Nanobody design against Bacillota histone H1

Target, histone H1 from Bacillota (possibly a single domain): MKIKLSGIGALIKALNSETVNPRIKEAVKKNGADMHQKALELVPVDTGTLKRSITLEIKDGGLTAEVKEHTEYGVYLELGTRYMAAQPYMRPALNFVKDKFRNDLKKAVD

Starting nanobody, numbered sequentially along the chain: QVQLQESGGGLVMTGGSLRLSCAVSGRTDSLLNVAWFRQAPGKEREFVSGMLWPRGSTYSADSVKDRFTISRDKTKNTVYLQMNSLKPEDTAVYYCAASSVFDPYRRYDPSGYDYWGQGTQVTVSS

A model of the two together, with the target as the first chain:
């Protein structure tokens, strides 16, 4: 399972990429790091293999931050199953940073 | 695509200081963290100090945390390791390493890093 932040839309809107591009990349990396840390805080402690699998990666030349877990069962923990209640950690981490990320992108393009 | 080049190594007396530099070039926009490792003759490469670039947070091995400080110059894409109160056991080849993937549980392990420099020799004499 993965969540991501993208600055590509804001870069397209700016039309002047040389000044705005580094600011967008900075916003992506800082908010991506905050989202990753939040996911680590929210993941249940008794799932140590899952917690150890949660990585942050910067893609698309600095314009995308991706937080990903690398297990086959992480999605079932997030969404729950017929026999297990949901214990979300990825969606709440995204929600935690989403407003700050949007605001940082607005500042980057000004 | 990323090149790392260490400099600043040399011979220094016990109790002395050195500052290592790691110049980072190439396609650096995706880099997240940079770390220093060291390898003494006949030993495995061991973690020294690292930095998660976007947050500016640092992490260091217990054996050096009171003596070594990692820092960076944002304008030069350069990372420094200030080494104070050097001891003979600090003698090693020091490597700079970097990655576009940050794995908090592999940050102390060479497998957590994709790009490596050639190393710079630090020798601490009695």
């Amino acid at each position: 399972m993965k969540i991501k932040l993208s600055g590509i839309g804001a870069l397209i809107k700016a039309l002047n990429s040389e000044t705005v591009n580094p600011r967008i990349k900075e916003a992506v990396k800082k908010n991506g790091a905050d989202m990753h840390q939040k996911a680590l805080e929210l993941v249940p402690v008794d799932t140590g293999t899952l917690k150890r699998s949660i990585t942050l990666e910067i893609k698309d030349g600095g314009l995308t931050a991706e937080v990903k877990e690398h297990t086959e069962y992480g999605v079932y923990l997030e969404l729950g199953t017929r026999y297990m209640a949901a214990q979300p950690y990825m969606r709440p981490a995204l929600n935690f940073v989403k407003d700050k990320f949007r605001n940082d992108l607005k500042k980057a393009v000004d | 695509q990323v090149q790392l080049q260490e400099s600043g190594g040399g011979l220094v007396m016990t109790g002395g200081s050195l500052r290592l530099s790691c110049a980072v070039s190439g396609r650096t926009d995706s880099l997240l963290n940079v770390a220093w490792f060291r390898q003494a003759p006949g030993k495995e490469r061991e973690f020294v100090s690292g930095m998660l670039w976007p947050r500016g947070s640092t992490y260091s091995a217990d054996s050096v945390k009171d003596r070594f400080t990692i820092s960076r110059d944002k304008t030069k894409n350069t990372v420094y390791l200030q080494m104070n109160s050097l001891k003979p056991e600090d003698t090693a080849v020091y490597y700079c390493a970097a990655s576009s993937v940050f794995d908090p549980y592999r940050r102390y392990d060479p497998s957590g890093y994709d790009y490596w420099g050639q190393g710079t020799q630090v020798t601490v004499s009695s």

All structures and binding outcomes here were predicted by computation, and none was measured in an experiment.

Trial 1 changed the binder's Ser30 to Val in CDR1 and Asp103 to Gln in CDR3. They had rested against the target's Ile58 and Thr55, respectively. The variant scored far below the parent, the best design so far. It had no reliable docked position, so neither mutation could be singled out.

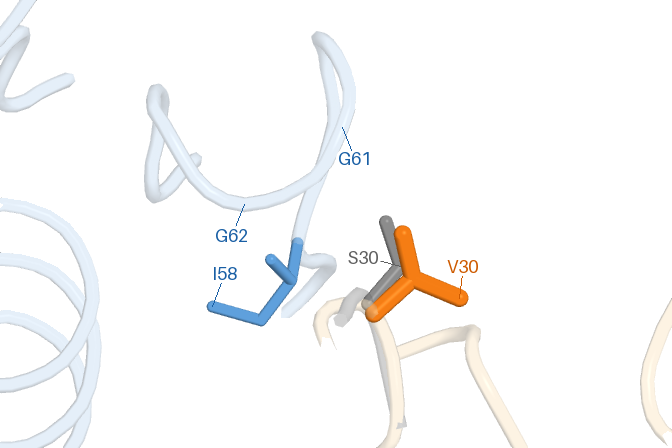
Ser30 to Val on the parent's pose near target Ile58, Gly61 and Gly62, with the old side chain gray, the new one orange and target residues blue. The close-ups each come from a single predicted structure, whose polar contacts are dashed; some don't hold up in repeat predictions, and the text doesn't count them.

Trial 2 combined Pro54 to Tyr in CDR2 with Asp103 to Ile. The proline had lain against the target's helix at Lys29, Lys30 and Ala33, and the aspartate against its Thr55. The pair was predicted to be severely damaging. No dependable complex emerged, though tyrosine may have been too bulky beside the helix.

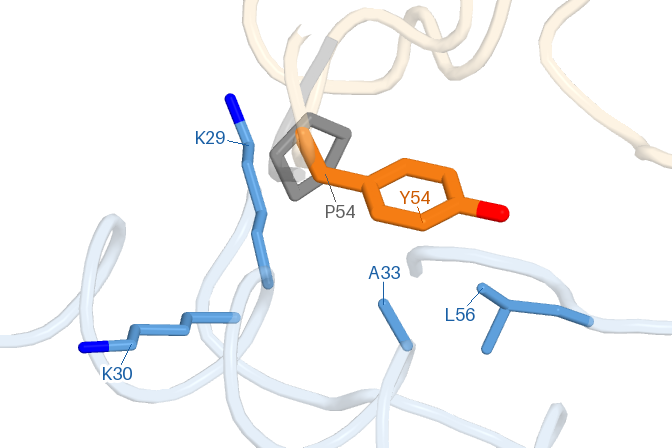
Pro54 to Tyr near target Lys29, Lys30, Ala33 and Leu56.

Trial 3 made Leu32 to Val in CDR1, where the leucine met target Leu56 and Ile58, and Tyr105 to Phe in CDR3, where the ring met target Arg52. Together they were expected to enhance affinity, and the variant became the parent. Both new residues kept the same partners. Valine may have fitted the hydrophobic strand surface more neatly, but the contacts did not explain the gain.

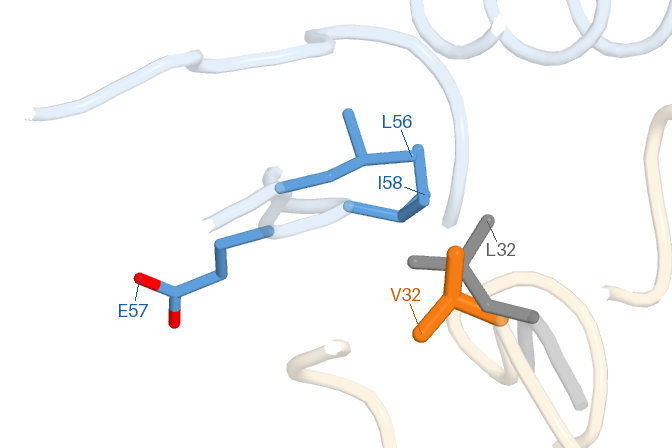
Leu32 to Val near target Leu56, Glu57 and Ile58.

Trial 4 paired Asp29 to Glu in CDR1 with Arg55 to Leu in CDR2. Asp29 had formed a salt bridge with target Lys25 and a backbone hydrogen bond to target Lys29. Arg55 had touched target Ala33 and formed a salt bridge with Asp34. This design fell far below the parent in score. Its placement was uncertain, leaving open whether the longer acid or the lost positive charge was responsible.

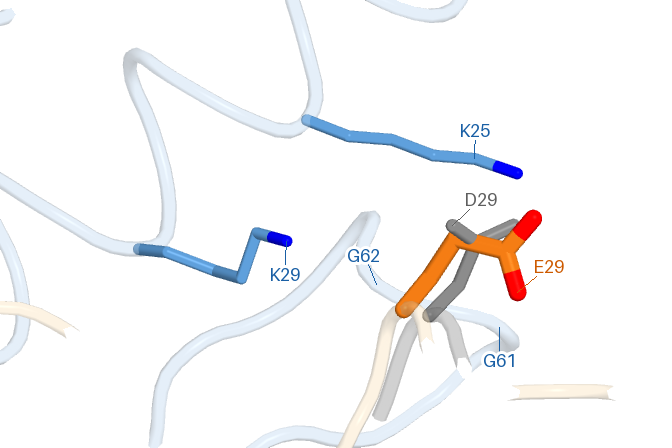
Asp29 to Glu near target Lys25, Lys29, Gly61 and Gly62.

Trial 5 again made Arg55 to Leu, at target Ala33 and Asp34, this time with Asp103 to Asn, at target Thr55. The combination was predicted to be advantageous and was carried forward. Leu55 gave up the salt bridge but stayed on Ala33, a suitable nonpolar partner. Asn103 kept Thr55 and added a hydrogen bond to the backbone of target Arg52, plausibly because an amide can donate where a carboxylate cannot. Neither mutation was isolated, but the result cast suspicion on Glu29 in trial 4.

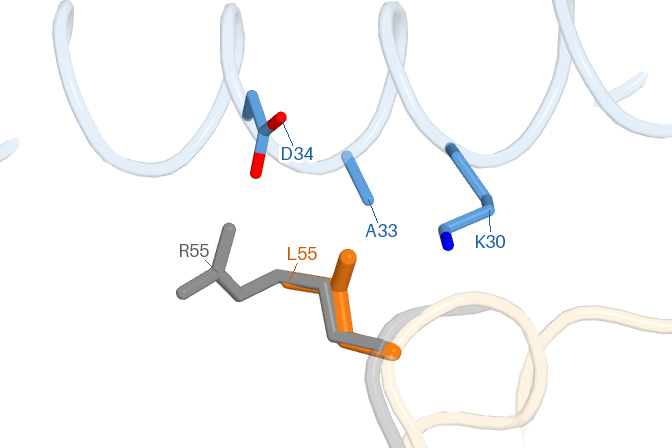
Arg55 to Leu near target Lys30, Ala33 and Asp34.

Trial 6 altered two CDR3 neighbours, Val101 to Leu and Phe102 to Glu. The valine had touched target Thr55 and Glu57, while the phenylalanine lay on target His36 and shared a backbone hydrogen bond with Leu56. A large loss of affinity was predicted. The model gave no trustworthy arrangement, and putting a charge into an aromatic packing site was a plausible cause.

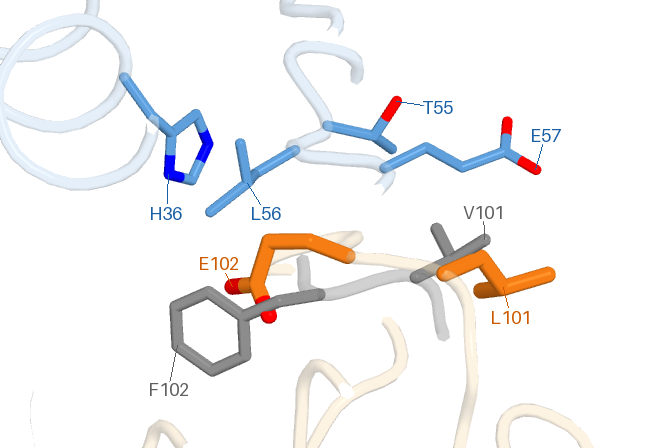
Phe102 to Glu and Val101 to Leu on the parent's pose near target His36, Thr55, Leu56 and Glu57.

Trial 7 made Phe102 to Leu, at the same His36 and Leu56 site, and Phe105 to Tyr, whose ring lay along target Lys51 and Arg52. The variant scored below the parent. Leu102 kept its partners, but Tyr105 touched only Arg52, and binder Ser30 lost a hydrogen bond to the backbone of target Gly62. Leucine may have covered the histidine less well than a flat ring.

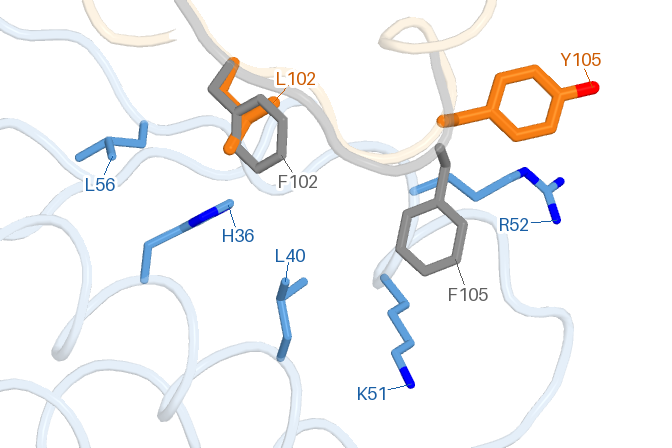
Phe102 to Leu and Phe105 to Tyr near target His36, Leu40, Lys51, Arg52 and Leu56.

Trial 8 changed the binder's Leu52 to Tyr and Pro54 to Trp in CDR2. The leucine had only grazed target Leu56, and the proline had touched target Lys29. These mutations were expected to reduce affinity. Tyr52 found no lasting partner, and Trp54 stayed on Lys29. Binder Asp29 gained a salt bridge with that lysine, but Ser30 lost target Ile58 and Gly62, and Val32 lost target Leu56. The large rings may have displaced CDR1.

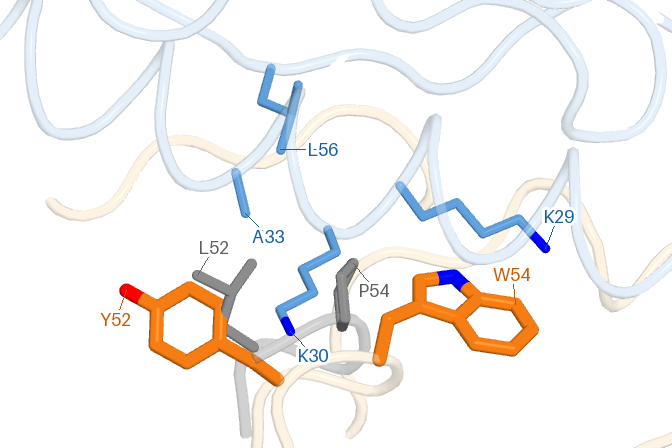
Pro54 to Trp and Leu52 to Tyr near target Lys29, Lys30, Ala33 and Leu56.

Trial 9 joined Pro54 to Ala, beside target Lys29, with Ser100 to Ile in CDR3, where the serine's backbone had hydrogen-bonded to that of target Ile58. The prediction was strongly damaging. Ala54 touched the target's Lys29 and Lys30, but Ile100 lost the backbone bond and merely brushed the strand. Binder Ser30 traded its Ile58 packing and Gly62 bond for a bond to the Ile58 backbone. A bulky residue at 100 probably held the two backbones apart.

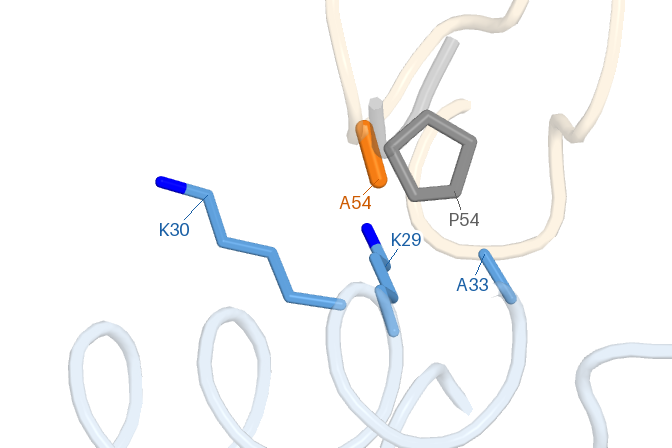
Pro54 to Ala near target Lys29, Lys30 and Ala33.

Trial 10 made Asp29 to Ser and Phe105 to Leu. The aspartate had paired with target Lys25, and the ring had covered target Lys51 and Arg52. The design scored far below the parent. Ser29 kept the backbone bond to target Lys29 and touched Gly61, but the salt bridge was gone. Leu105 reached only Arg52, and the hydrogen bonds from binder Ser30 and Asn103 disappeared. Losses at both ends of the interface probably added up.

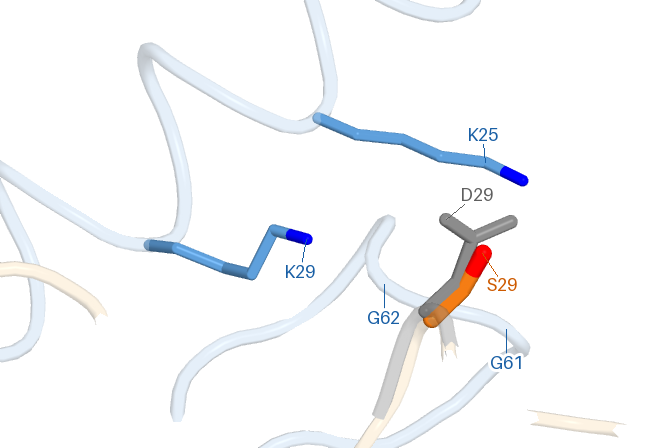
Asp29 to Ser near target Lys25, Lys29, Gly61 and Gly62.

Trial 11 combined Asp29 to Ala, at target Lys25 and Lys29, with Val32 to Ile, at target Leu56 and Ile58. Affinity was expected to drop. Ile32 kept both partners and also reached target Lys29, while Ala29 retained only its backbone bond. The extra packing apparently did not make up for the missing salt bridge.

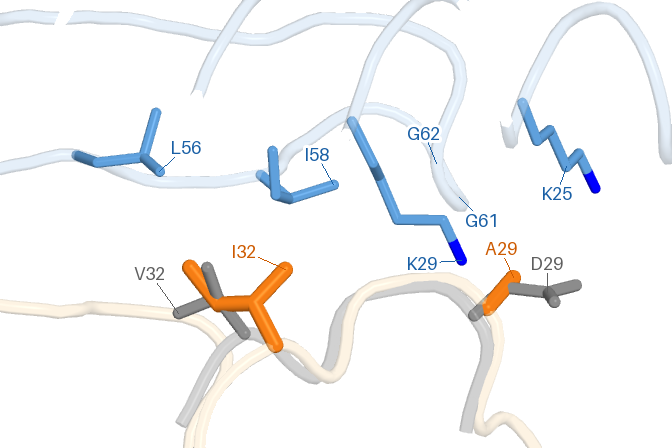
Asp29 to Ala and Val32 to Ile near target Lys25, Lys29, Leu56, Ile58, Gly61 and Gly62.

Trial 12 changed Pro54 to Leu, against target Lys29, and Ser100 to Phe, at the backbone pairing with target Ile58. The pair was predicted to be damaging. Leu54 extended to target Leu56 and Ile58, but binder Val32 lost Leu56 and Ser30 shifted as in trial 9. Like isoleucine, Phe100 lost the backbone bond, again suggesting little room there.

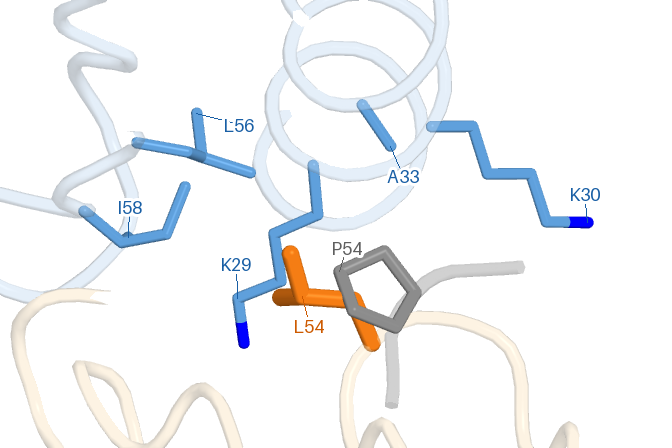
Pro54 to Leu near target Lys29, Lys30, Ala33, Leu56 and Ile58.

Trial 13 made Phe102 to Leu alone, at the residue touching target His36 and Leu56. It was expected to reduce affinity sharply. Leucine kept both contacts, but binder Asn103 left target Thr55 and Ser30 lost its Gly62 bond. A new salt bridge from binder Lys74 to target Glu26 evidently did not compensate. The aromatic ring may have both covered His36 and steadied CDR3.

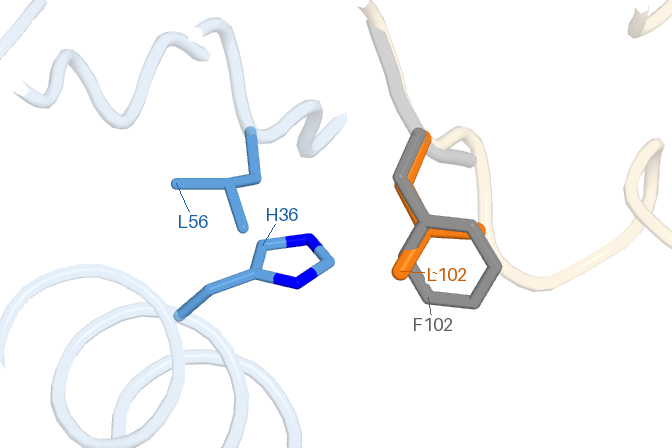
Phe102 to Leu near target His36 and Leu56.

Trial 14 made the single mutation Phe105 to Tyr, against target Lys51 and Arg52. It scored above the parent and replaced it. Tyrosine had the same partners, and binder Ser30 lost its Gly62 bond, so the contacts offered no explanation. A hydroxyl may suit this polar, basic patch. In hindsight, Val32 was the likelier source of the gain in trial 3.

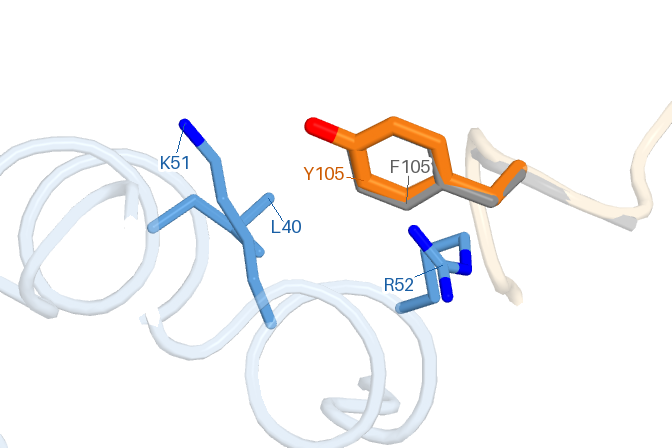
Phe105 to Tyr near target Leu40, Lys51 and Arg52.

Trial 15 paired Phe102 to Leu, at target His36 and Leu56, with Tyr105 to Pro, at target Lys51 and Arg52. The mutations were predicted to be highly damaging. No credible binding mode was found. Both rings had been removed, and proline may also have distorted the loop.

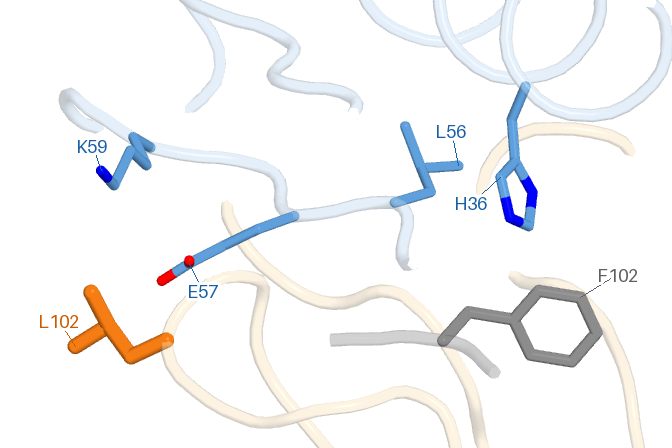
Phe102 to Leu on the parent's pose near target His36, Leu56, Glu57 and Lys59.

Trial 16 made Ser30 to Arg, beside target Ile58, and Tyr105 to Arg, beside target Lys51 and Arg52. The variant landed far below the parent in score. The complex could not be placed with confidence, perhaps because both new positive charges were near basic target residues.

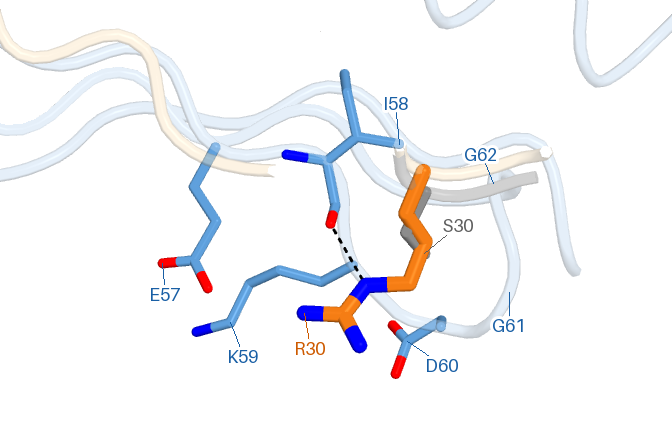
Ser30 to Arg near target Glu57, Ile58, Lys59, Asp60, Gly61 and Gly62.

Trial 17 changed the binder's Leu52 to Val and Tyr105 to Phe. The leucine had lightly touched target Ala33 and Leu56, and the tyrosine had covered target Lys51 and Arg52. Affinity was expected to fall steeply. Phe105 kept its partners, Val52 had no stable contact, and binder Pro54 lost target Ala33. Reversing trial 14 probably accounted for some of the loss, and Leu52 may have helped position CDR2.

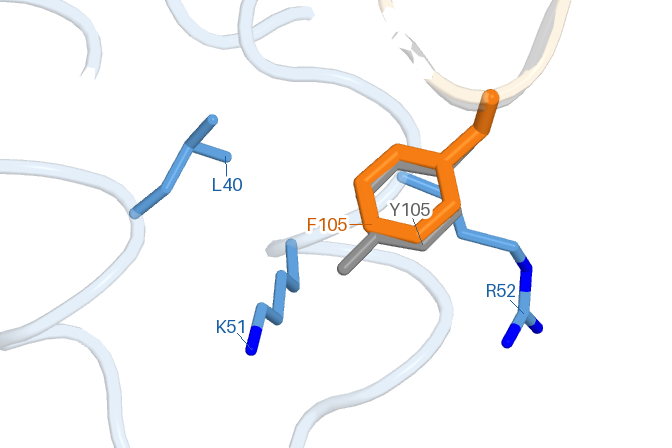
Tyr105 to Phe near target Leu40, Lys51 and Arg52.

Trial 18 made Ser30 to Asp, at target Ile58, and Pro54 to Ser, at target Lys29 and Ala33. The pair was predicted to be tolerated, scoring about level with the parent, which was retained. Asp30 kept Ile58, added target Lys59 and hydrogen-bonded to the backbones of Gly61 and Gly62, while Ser54 lost Ala33. A gain and a loss may have cancelled.

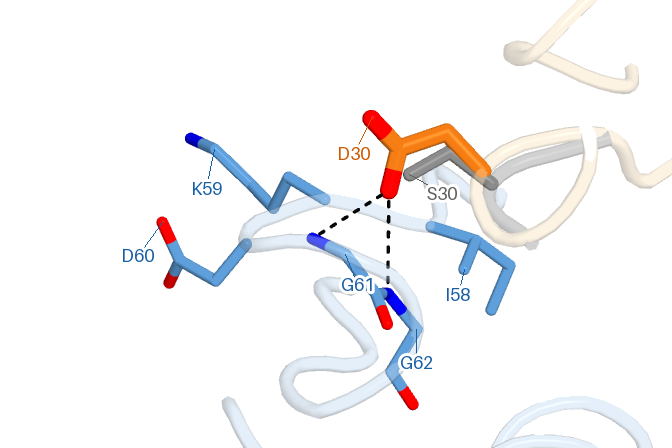
Ser30 to Asp near target Ile58, Lys59, Asp60, Gly61 and Gly62.

The best design came from trial 14. It carried Leu32 to Val, Arg55 to Leu and Asp103 to Asn, with the original Tyr105 restored, and scored far above the start with a confidently modelled interface.

Final nanobody: QVQLQESGGGLVMTGGSLRLSCAVSGRTDSLVNVAWFRQAPGKEREFVSGMLWPLGSTYSADSVKDRFTISRDKTKNTVYLQMNSLKPEDTAVYYCAASSVFNPYRRYDPSGYDYWGQGTQVTVSS

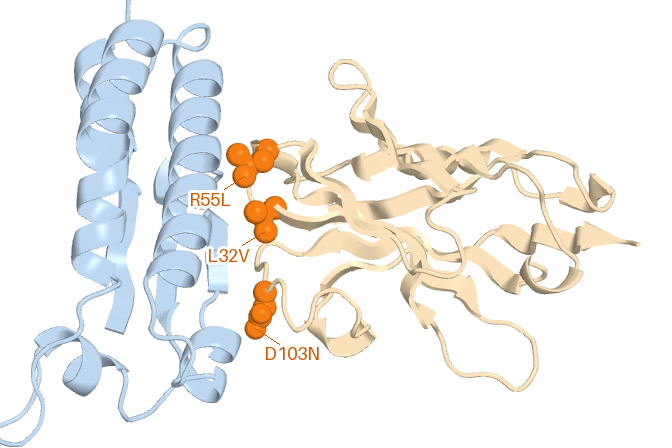
The final complex, with the target pale blue, the binder pale orange and side chains that differ from the start as orange spheres.

The predictions favored a CDR3 whose backbone paired with the target's strand at Leu56 and Ile58. That went with a small serine at binder position 100, valine at 101 and an aromatic ring at 102, which shared target His36 with Pro104. Asparagine at 103 bonded to the backbone of target Arg52, and tyrosine was preferred to phenylalanine at 105, along target Lys51 and Arg52. In CDR1, they favored aspartate at 29 for target Lys25, a small polar or acidic residue at 30, and a compact hydrophobe at 32 for target Leu56 and Ile58. In CDR2, they favored leucine at 52, a small residue at 54 and leucine at 55 against target Ala33, with no need for the Asp34 salt bridge. They disfavored losing the ring at 102 or 105, removing the acid at 29, adding bulk at 54 or 100, and placing arginine near the target's basic residues, although most of this evidence came from paired mutations.